# Shaping a minibinder for an ArsR regulator

An arginine, long and positively charged, sits on a target helix about a turn from a pair of leucines. The target is an ArsR-family DNA-binding transcriptional regulator from Pseudomonadota, and our starting point is a 65-residue minibinder.

Target: MTSDGLLQHLPAQALEHIASYFRTLSETTRLRILNVLRAGPCSVGEIAEKVESSPANVSRHLLLLAQQGLVTRESRGNSVFYSVADPSIFALCDLVCNQVAQRWEAHDSQREAFDQARKQAKKRG

Starting binder: SFAGLSKKERDIIFNYYDARYALAAANAAEDDDDDDDSEEDLEYAKEIAKKAIDKYEDLLKKYFG

This is the structural model for those sequences.
Amino acid sequence: MTSDGLLQHLPAQALEHIASYFRTLSETTRLRILNVLRAGPCSVGEIAEKVESSPANVSRHLLLLAQQGLVTRESRGNSVFYSVADPSIFALCDLVCNQVAQRWEAHDSQREAFDQARKQAKKRG
Amino acid sequence: SFAGLSKKERDIIFNYYDARYALAAANAAEDDDDDDDSEEDLEYAKEIAKKAIDKYEDLLKKYFG
């Protein structure tokens, strides 16, 4: 494989879309929403309860996530649920988590806390 | 009031109200605590919600006006 990355061959417009995608991920409540939806589709009310935010605020975050193609709406009878539209997001998150753990090795207390969170994430999925 | 509506008609209504809720939340978040998005990110959220509102208002008019 060459060292040339895909980003070096993209037009400027595509780079703008990629940058917008990462900006959307740079908010902890949106990451919590994605983690909730990893277990399956949820209504806005169920998400709001699990991330401890108002339903209106969750709707704001879901619209931003949907704009990036990360979540989608599903009708189930007369109810509306959100689900993950692009599950590759979780492979990205796992990669970043592994990188963060490597950088914390010089701080034992921080590393131990992070390692516990990683063990819980593996246990769930 | 929703009796007899097609799935497409119901989806238009649901998307309209979701966009209205998202705009209200973005406006409210300007006065909220440290966990919210930056001012720039909140303005972007408002812009996206307003575009969705405009889109679904046009569709509501087309299908129900």

All structures and outcomes here are model predictions, so experiments might tell a different story. Every swap is made in the binder, on the running best.

## Variant 1

Do Ile13Val, Asp18Glu and Tyr44Leu make binding tighter or looser?

Prediction: Far tighter, and this becomes the running best. The start has no reliable placement on the target. Now Glu18, in the binder's first helix, hydrogen-bonds to target Ser59 and Tyr82 and forms a salt bridge with target Arg73. Leu44, in the second helix, rests against target Leu64, while Val13 makes no lasting contact. Glutamate's longer reach and the greasy leucine pairing may both help.

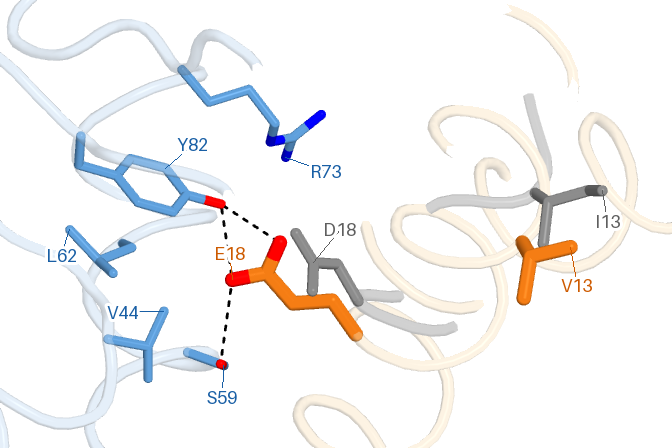
Asp18Glu and Ile13Val, with old side chains gray, new ones orange, and target residues including Ser59, Arg73 and Tyr82 blue. Each close-up shows one of several predicted models, with close polar atoms joined by dashes; the text goes by what most predictions agree on, which may be fewer bonds.

## Variant 2

How do Arg10Lys, Phe14Asn and Ala52Glu alter recognition of the target?

Prediction: Recognition improves, and all three stay. Position 10 gives up a hydrogen bond to the backbone of target Gly77. Asn14 makes one there and touches target Ser75, whereas Phe14 lies against target Val80. Glu52 adds a salt bridge from the second helix to target Arg73. No single swap can take the credit.

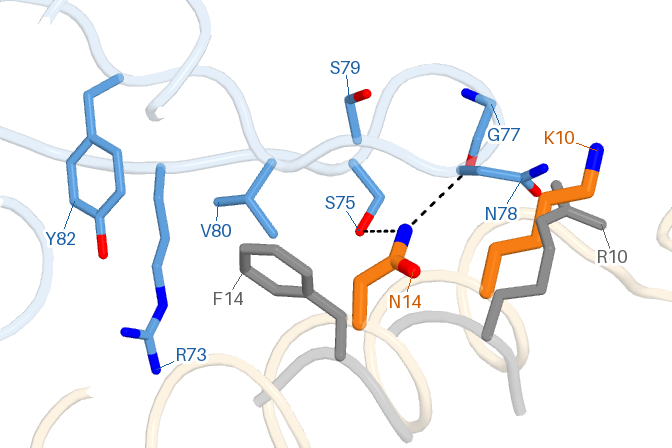
Phe14Asn and Arg10Lys with target Ser75, Gly77 and Val80.

## Variant 3

Is Tyr56His deleterious, neutral or advantageous?

Prediction: Neutral, so the running best stands. The binder's Tyr56 only grazes target Arg73, and histidine finds no steady partner, so there is probably little to lose.

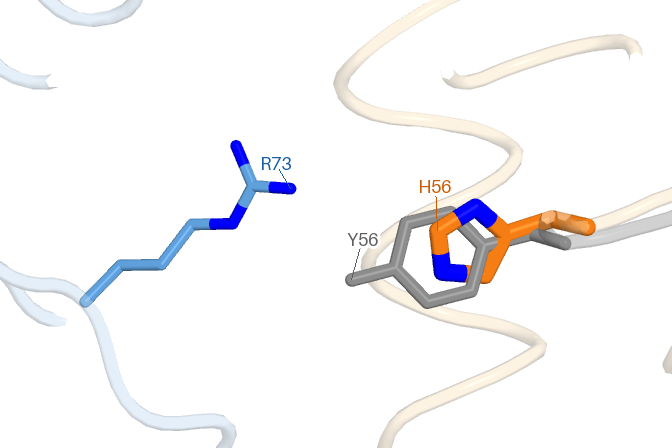
Tyr56His with target Arg73.

## Variant 4

Does Ala22Asn tighten or loosen binding?

Prediction: It loosens binding greatly and is dropped. Ala22 nestles among target Ser59, Arg60 and Leu63; with asparagine, the binder has no convincing docked position. The space seems too tight for a larger, polar group.

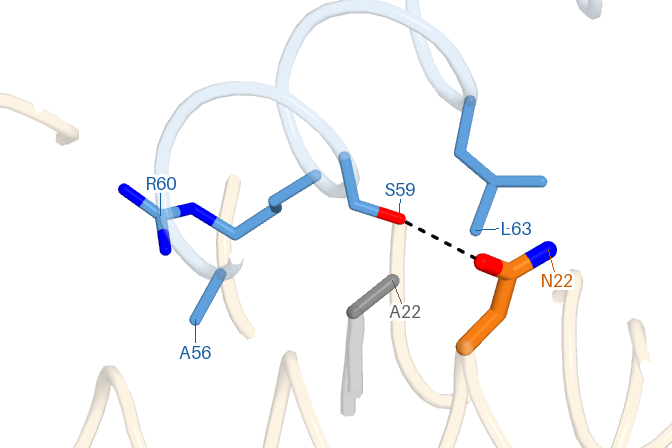
Ala22Asn with target Ser59, Arg60 and Leu63.

## Variant 5

What do Asn14Glu, Glu18Asp and Lys50Glu do to recognition?

Prediction: It worsens sharply, and none is kept. Position 14 trades its hydrogen bond to target Gly77 for contact with target Val80. Asp18, a carbon shorter than glutamate, loses the hydrogen bond to target Ser59, suggesting that reach matters. Position 50 has no steady contact either way.

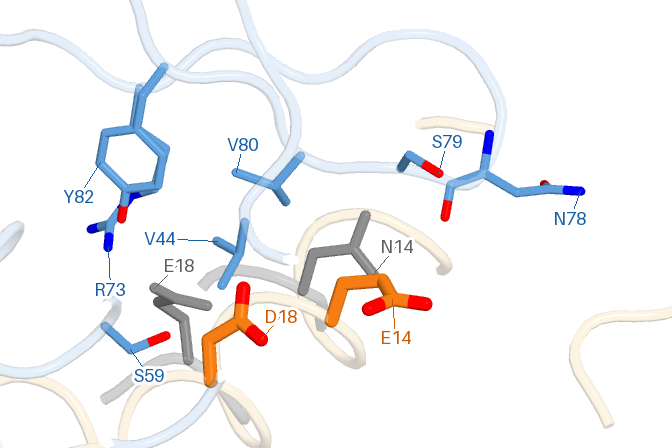
Glu18Asp and Asn14Glu with target Ser59 and Val80.

## Variant 6

Are Asn14Lys, Asp35Glu and Glu52Phe harmful or helpful together?

Prediction: Harmful, so they are discarded. Lys14 moves the backbone hydrogen bond from target Gly77 to Asn78. In the binder's loop, Glu35 keeps the salt bridge to target Arg60 but lies near target Glu27, which may repel it. Phe52 exchanges the bridge to target Arg73 for contact with target Leu63.

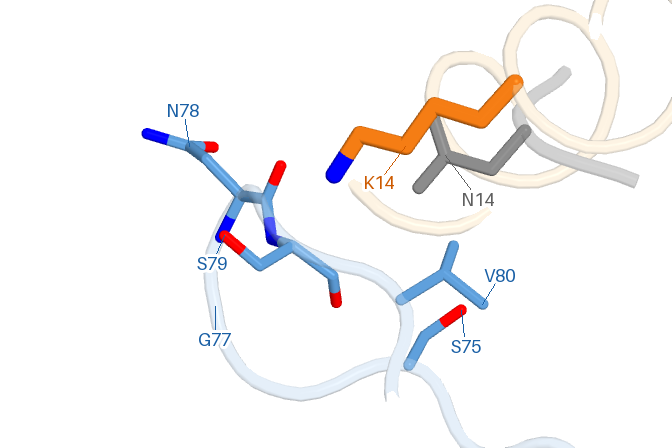
Asn14Lys with target Gly77, Asn78 and Val80.

## Variant 7

With Phe2Met, Ala22Asp and Ala29Gly, is binding tighter or looser?

Prediction: Much looser, and the running best stays. Position 2 leaves target Gly77 and Asn78, while position 29 still skims target Arg60. Asp22 gains a hydrogen bond to target Ser59 and a salt bridge to target Arg73, but the binder's Glu18 loses that serine. New bonds may come at a neighbour's expense.

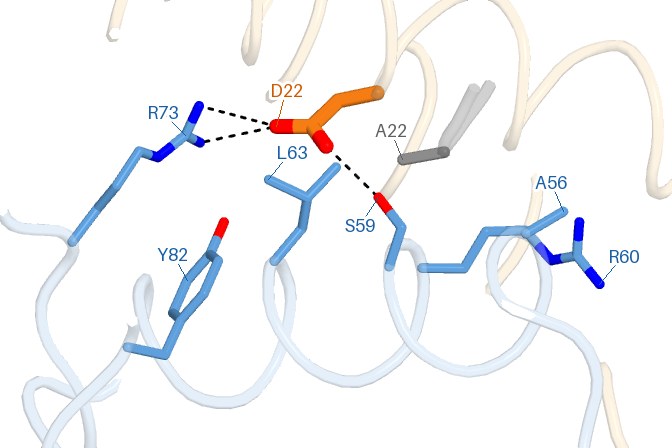
Ala22Asp with target Ser59, Leu63 and Arg73.

## Variant 8

How does recognition respond to Glu18Tyr, Leu44Ala and Glu52Gln?

Prediction: It worsens greatly, so the swaps are dropped. The original side chains engage target Ser59, Leu64 and Arg73 respectively, while the variant cannot be placed reliably. Lost negative charge, added bulk and a shrunken hydrophobic contact could each contribute.

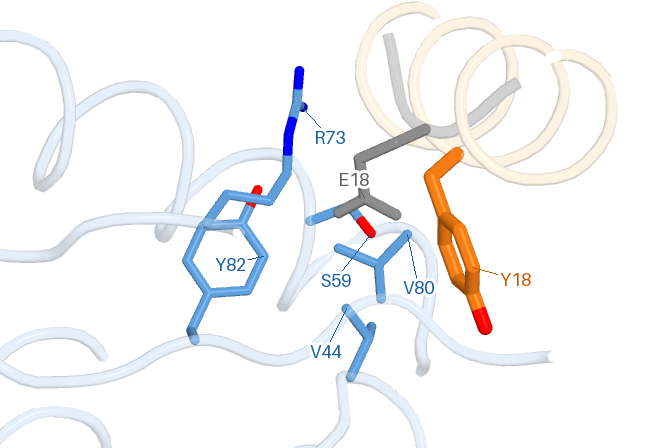
Glu18Tyr with target Ser59, Arg73 and Tyr82.

## Variant 9

Does Ala26Asn harm binding, help it or neither?

Prediction: It harms binding severely, and alanine stays. Both side chains touch target Arg60, but the binder's Glu18 and Asp41 lose packing against target Ser59 and Arg23 respectively. The larger residue may nudge the whole binder out of place.

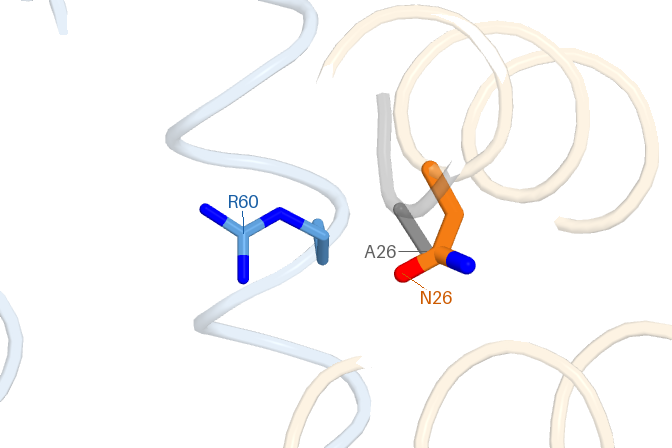
Ala26Asn with target Arg60.

## Variant 10

Does the Leu42Ile variant bind more tightly or more loosely?

Prediction: More tightly, making it the running best. In the second helix, Leu42 lies against target Arg60, whereas isoleucine only brushes it. The contacts do not explain the gain.

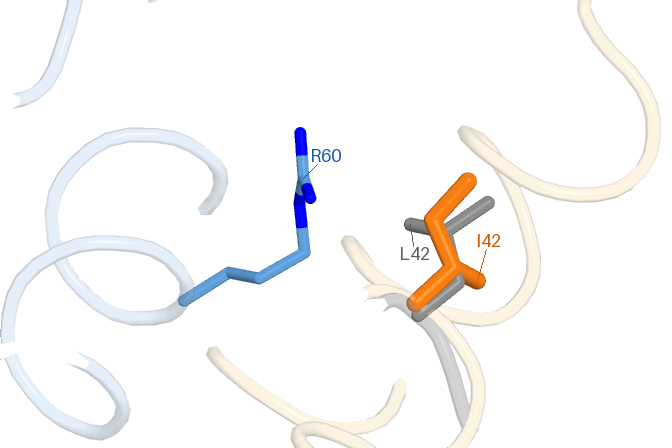
Leu42Ile with target Arg60.

## Variant 11

How do Tyr21Met and Ala25Gly change recognition?

Prediction: It improves, and both are carried forward. Tyr21 rests on target Ala56, while flexible methionine spreads across target Pro55, Ala56 and Ser59. Position 25 eases from packing against target Ala56 and Arg60 to light contact. Together, the slimmer residues may let the first helix settle more comfortably.

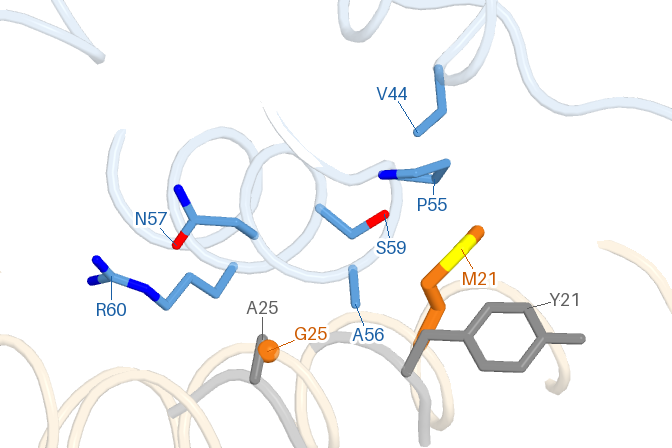
Tyr21Met and Ala25Gly with target Pro55, Ala56, Ser59 and Arg60.

## Variant 12

Are Glu18Ser and Ala29Gln deleterious, neutral or advantageous?

Prediction: Deleterious, so neither stays. Ser18 loses glutamate's hydrogen bonds to target Ser59 and Tyr82, probably for lack of reach. Gln29 loses alanine's contact with target Arg60, so either swap could be responsible.

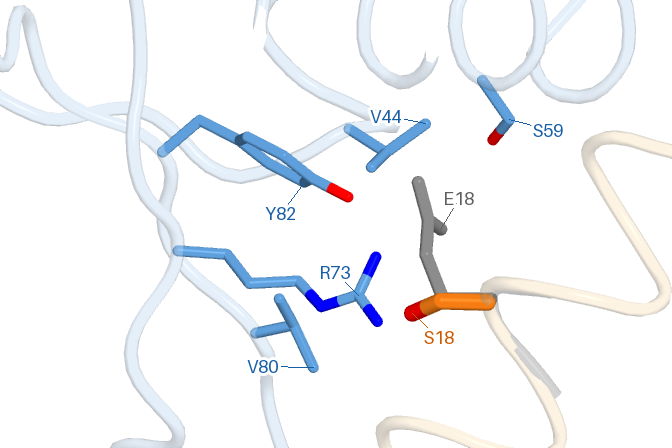
Glu18Ser with target Ser59, Arg73 and Tyr82.

## Variant 13

Do Ile48Asp and Ala49Leu strengthen or weaken binding?

Prediction: They weaken it greatly and are discarded. Ile48 covers target Leu63 and Gln67, whereas aspartate hardly reaches the glutamine. Leu49 makes firmer contact with target Leu63 than alanine does, but the binder's Asp41 loses its salt bridge to target Arg30. A charge beside this greasy patch is plausibly costly.

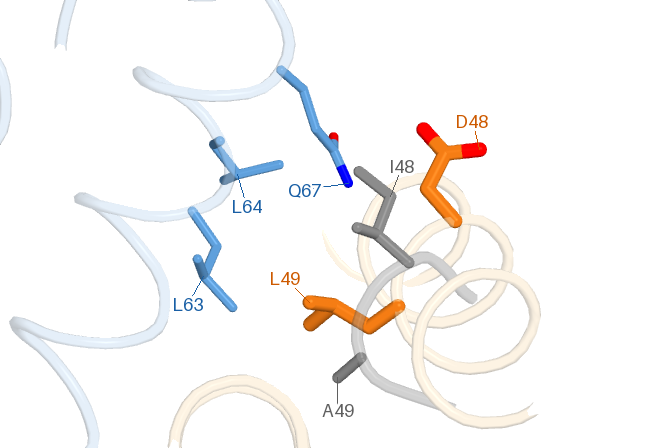
Ile48Asp and Ala49Leu with target Leu63, Leu64 and Gln67.

## Variant 14

What does Asn14Leu do to recognition?

Prediction: Recognition is about the same, and asparagine stays. Leucine loses the hydrogen bond to target Gly77 but still lies against target Asn78 and Ser79, suggesting that the bond is dispensable.

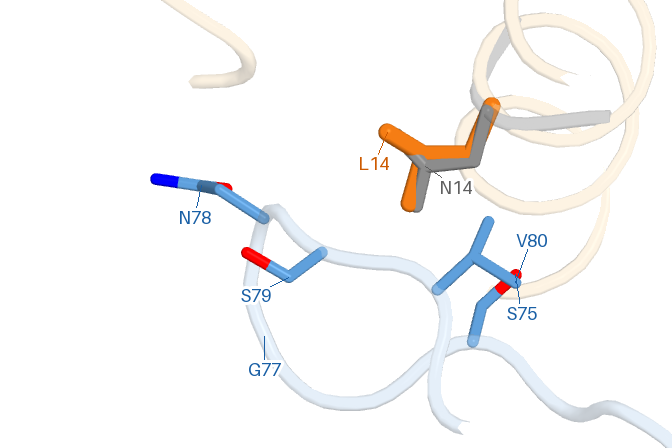
Asn14Leu with target Gly77, Asn78 and Ser79.

## Variant 15

Do Ala22Thr and Ala49Trp help or harm binding?

Prediction: They harm it severely, and both alanines stay. Ala22 sits against target Ser59 and Leu63, and Ala49 grazes the same leucine. The variant has no dependable docked position, which suggests crowding at one or both sites.

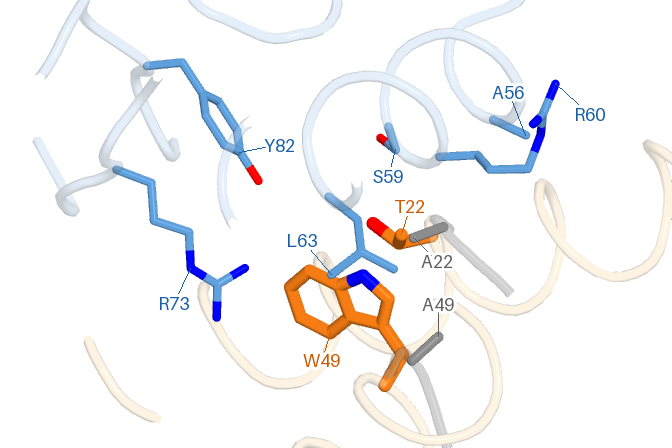
Ala22Thr and Ala49Trp with target Ser59 and Leu63.

## Variant 16

Is binding tighter or looser with Phe2Ser and Ala24Tyr?

Prediction: Neither, so the running best stands. Ser2 gives up phenylalanine's contact with target Asn78, while Tyr24 meets target Ala56 more fully than alanine does. The effects may cancel, or both may be small.

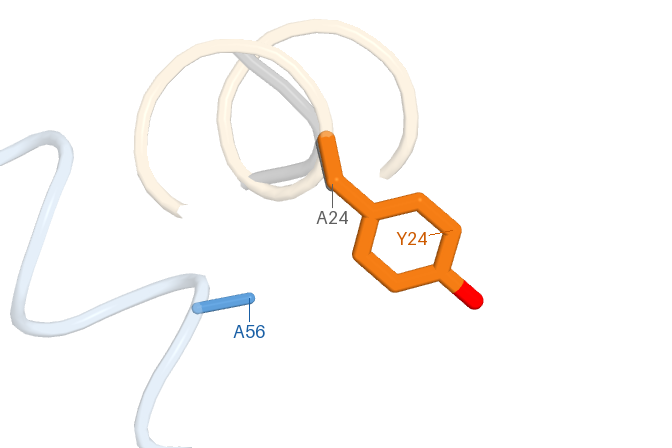
Ala24Tyr with target Ala56.

## Variant 17

How do Asp11Glu, Met21Asn and Glu52Ser alter recognition?

Prediction: It is essentially unchanged, and the swaps are not adopted. Position 11 still touches target Ser75 but loses its hydrogen bond, Asn21 only skims target Ala56 and Ser59, and Ser52 lacks the bridge to target Arg73. New contacts from the binder's Ala26 and Ala45 to target Arg60 may compensate.

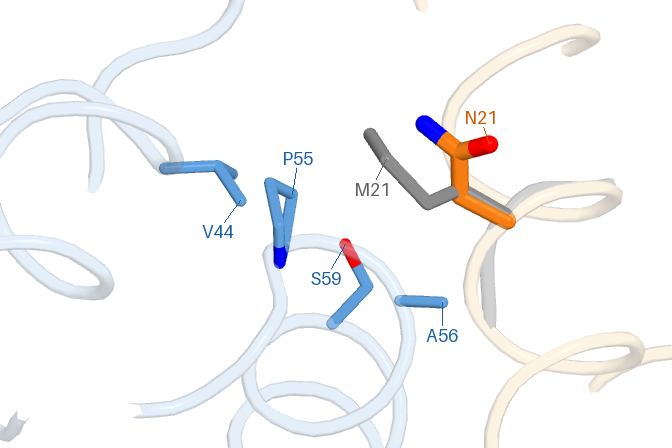
Met21Asn with target Pro55, Ala56 and Ser59.

## Variant 18

Are Lys10Ser, Gly25Gln and Ala26Asp advantageous, neutral or deleterious?

Prediction: Strongly deleterious, so they are dropped. Position 10 remains marginal and Gln25 gains packing against target Asn57, but binder positions 26 and 29 lose contact with target Arg60. Bulk along this helix face may be the trouble.

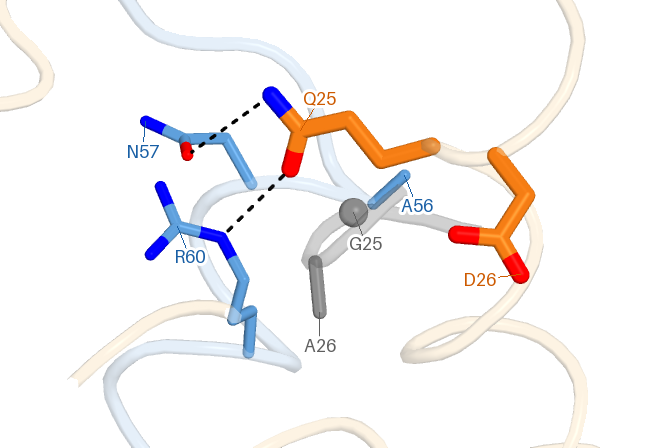
Gly25Gln and Ala26Asp with target Ala56, Asn57 and Arg60.

## What this target wants

The overall best is variant 11, predicted to bind far better than the start, with a confidently modelled interface. It carries Arg10Lys, Ile13Val, Phe14Asn, Asp18Glu, Tyr21Met, Ala25Gly, Leu42Ile, Tyr44Leu and Ala52Glu.

Final binder: SFAGLSKKEKDIVNNYYEARMALAGANAAEDDDDDDDSEEDIELAKEIAKKEIDKYEDLLKKYFG

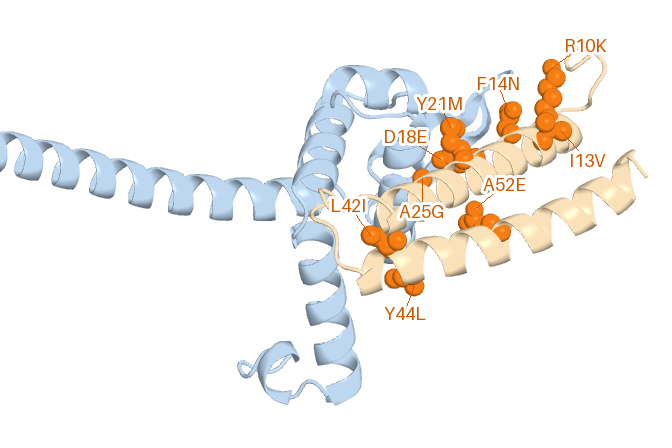
The final complex, with the target pale blue, the binder pale orange and side chains that differ from the start as orange spheres.

On the binder's first helix, the predictions favor glutamate at 18, reaching target Ser59 and Tyr82, although this position is never swapped alone. They favor alanine at 22, against target Ser59 and Leu63, and at 26, near target Arg60. Methionine at 21 paired with glycine at 25 suits the surface around target Ala56.

On the second helix, they favor hydrophobic Leu44 and Ile48 over the target's Leu64 and Leu63, along with isoleucine at 42. The binder's acidic Asp35, Asp37, Asp41 and Glu52 complement the target's Arg30, Arg60 and Arg73, though the bridge from 52 appears replaceable, as does the hydrogen bond from 14.

The predictions argue against enlarging binder positions 22 or 26, and, less directly, against a short or aromatic residue at 18 or a negative charge at 48.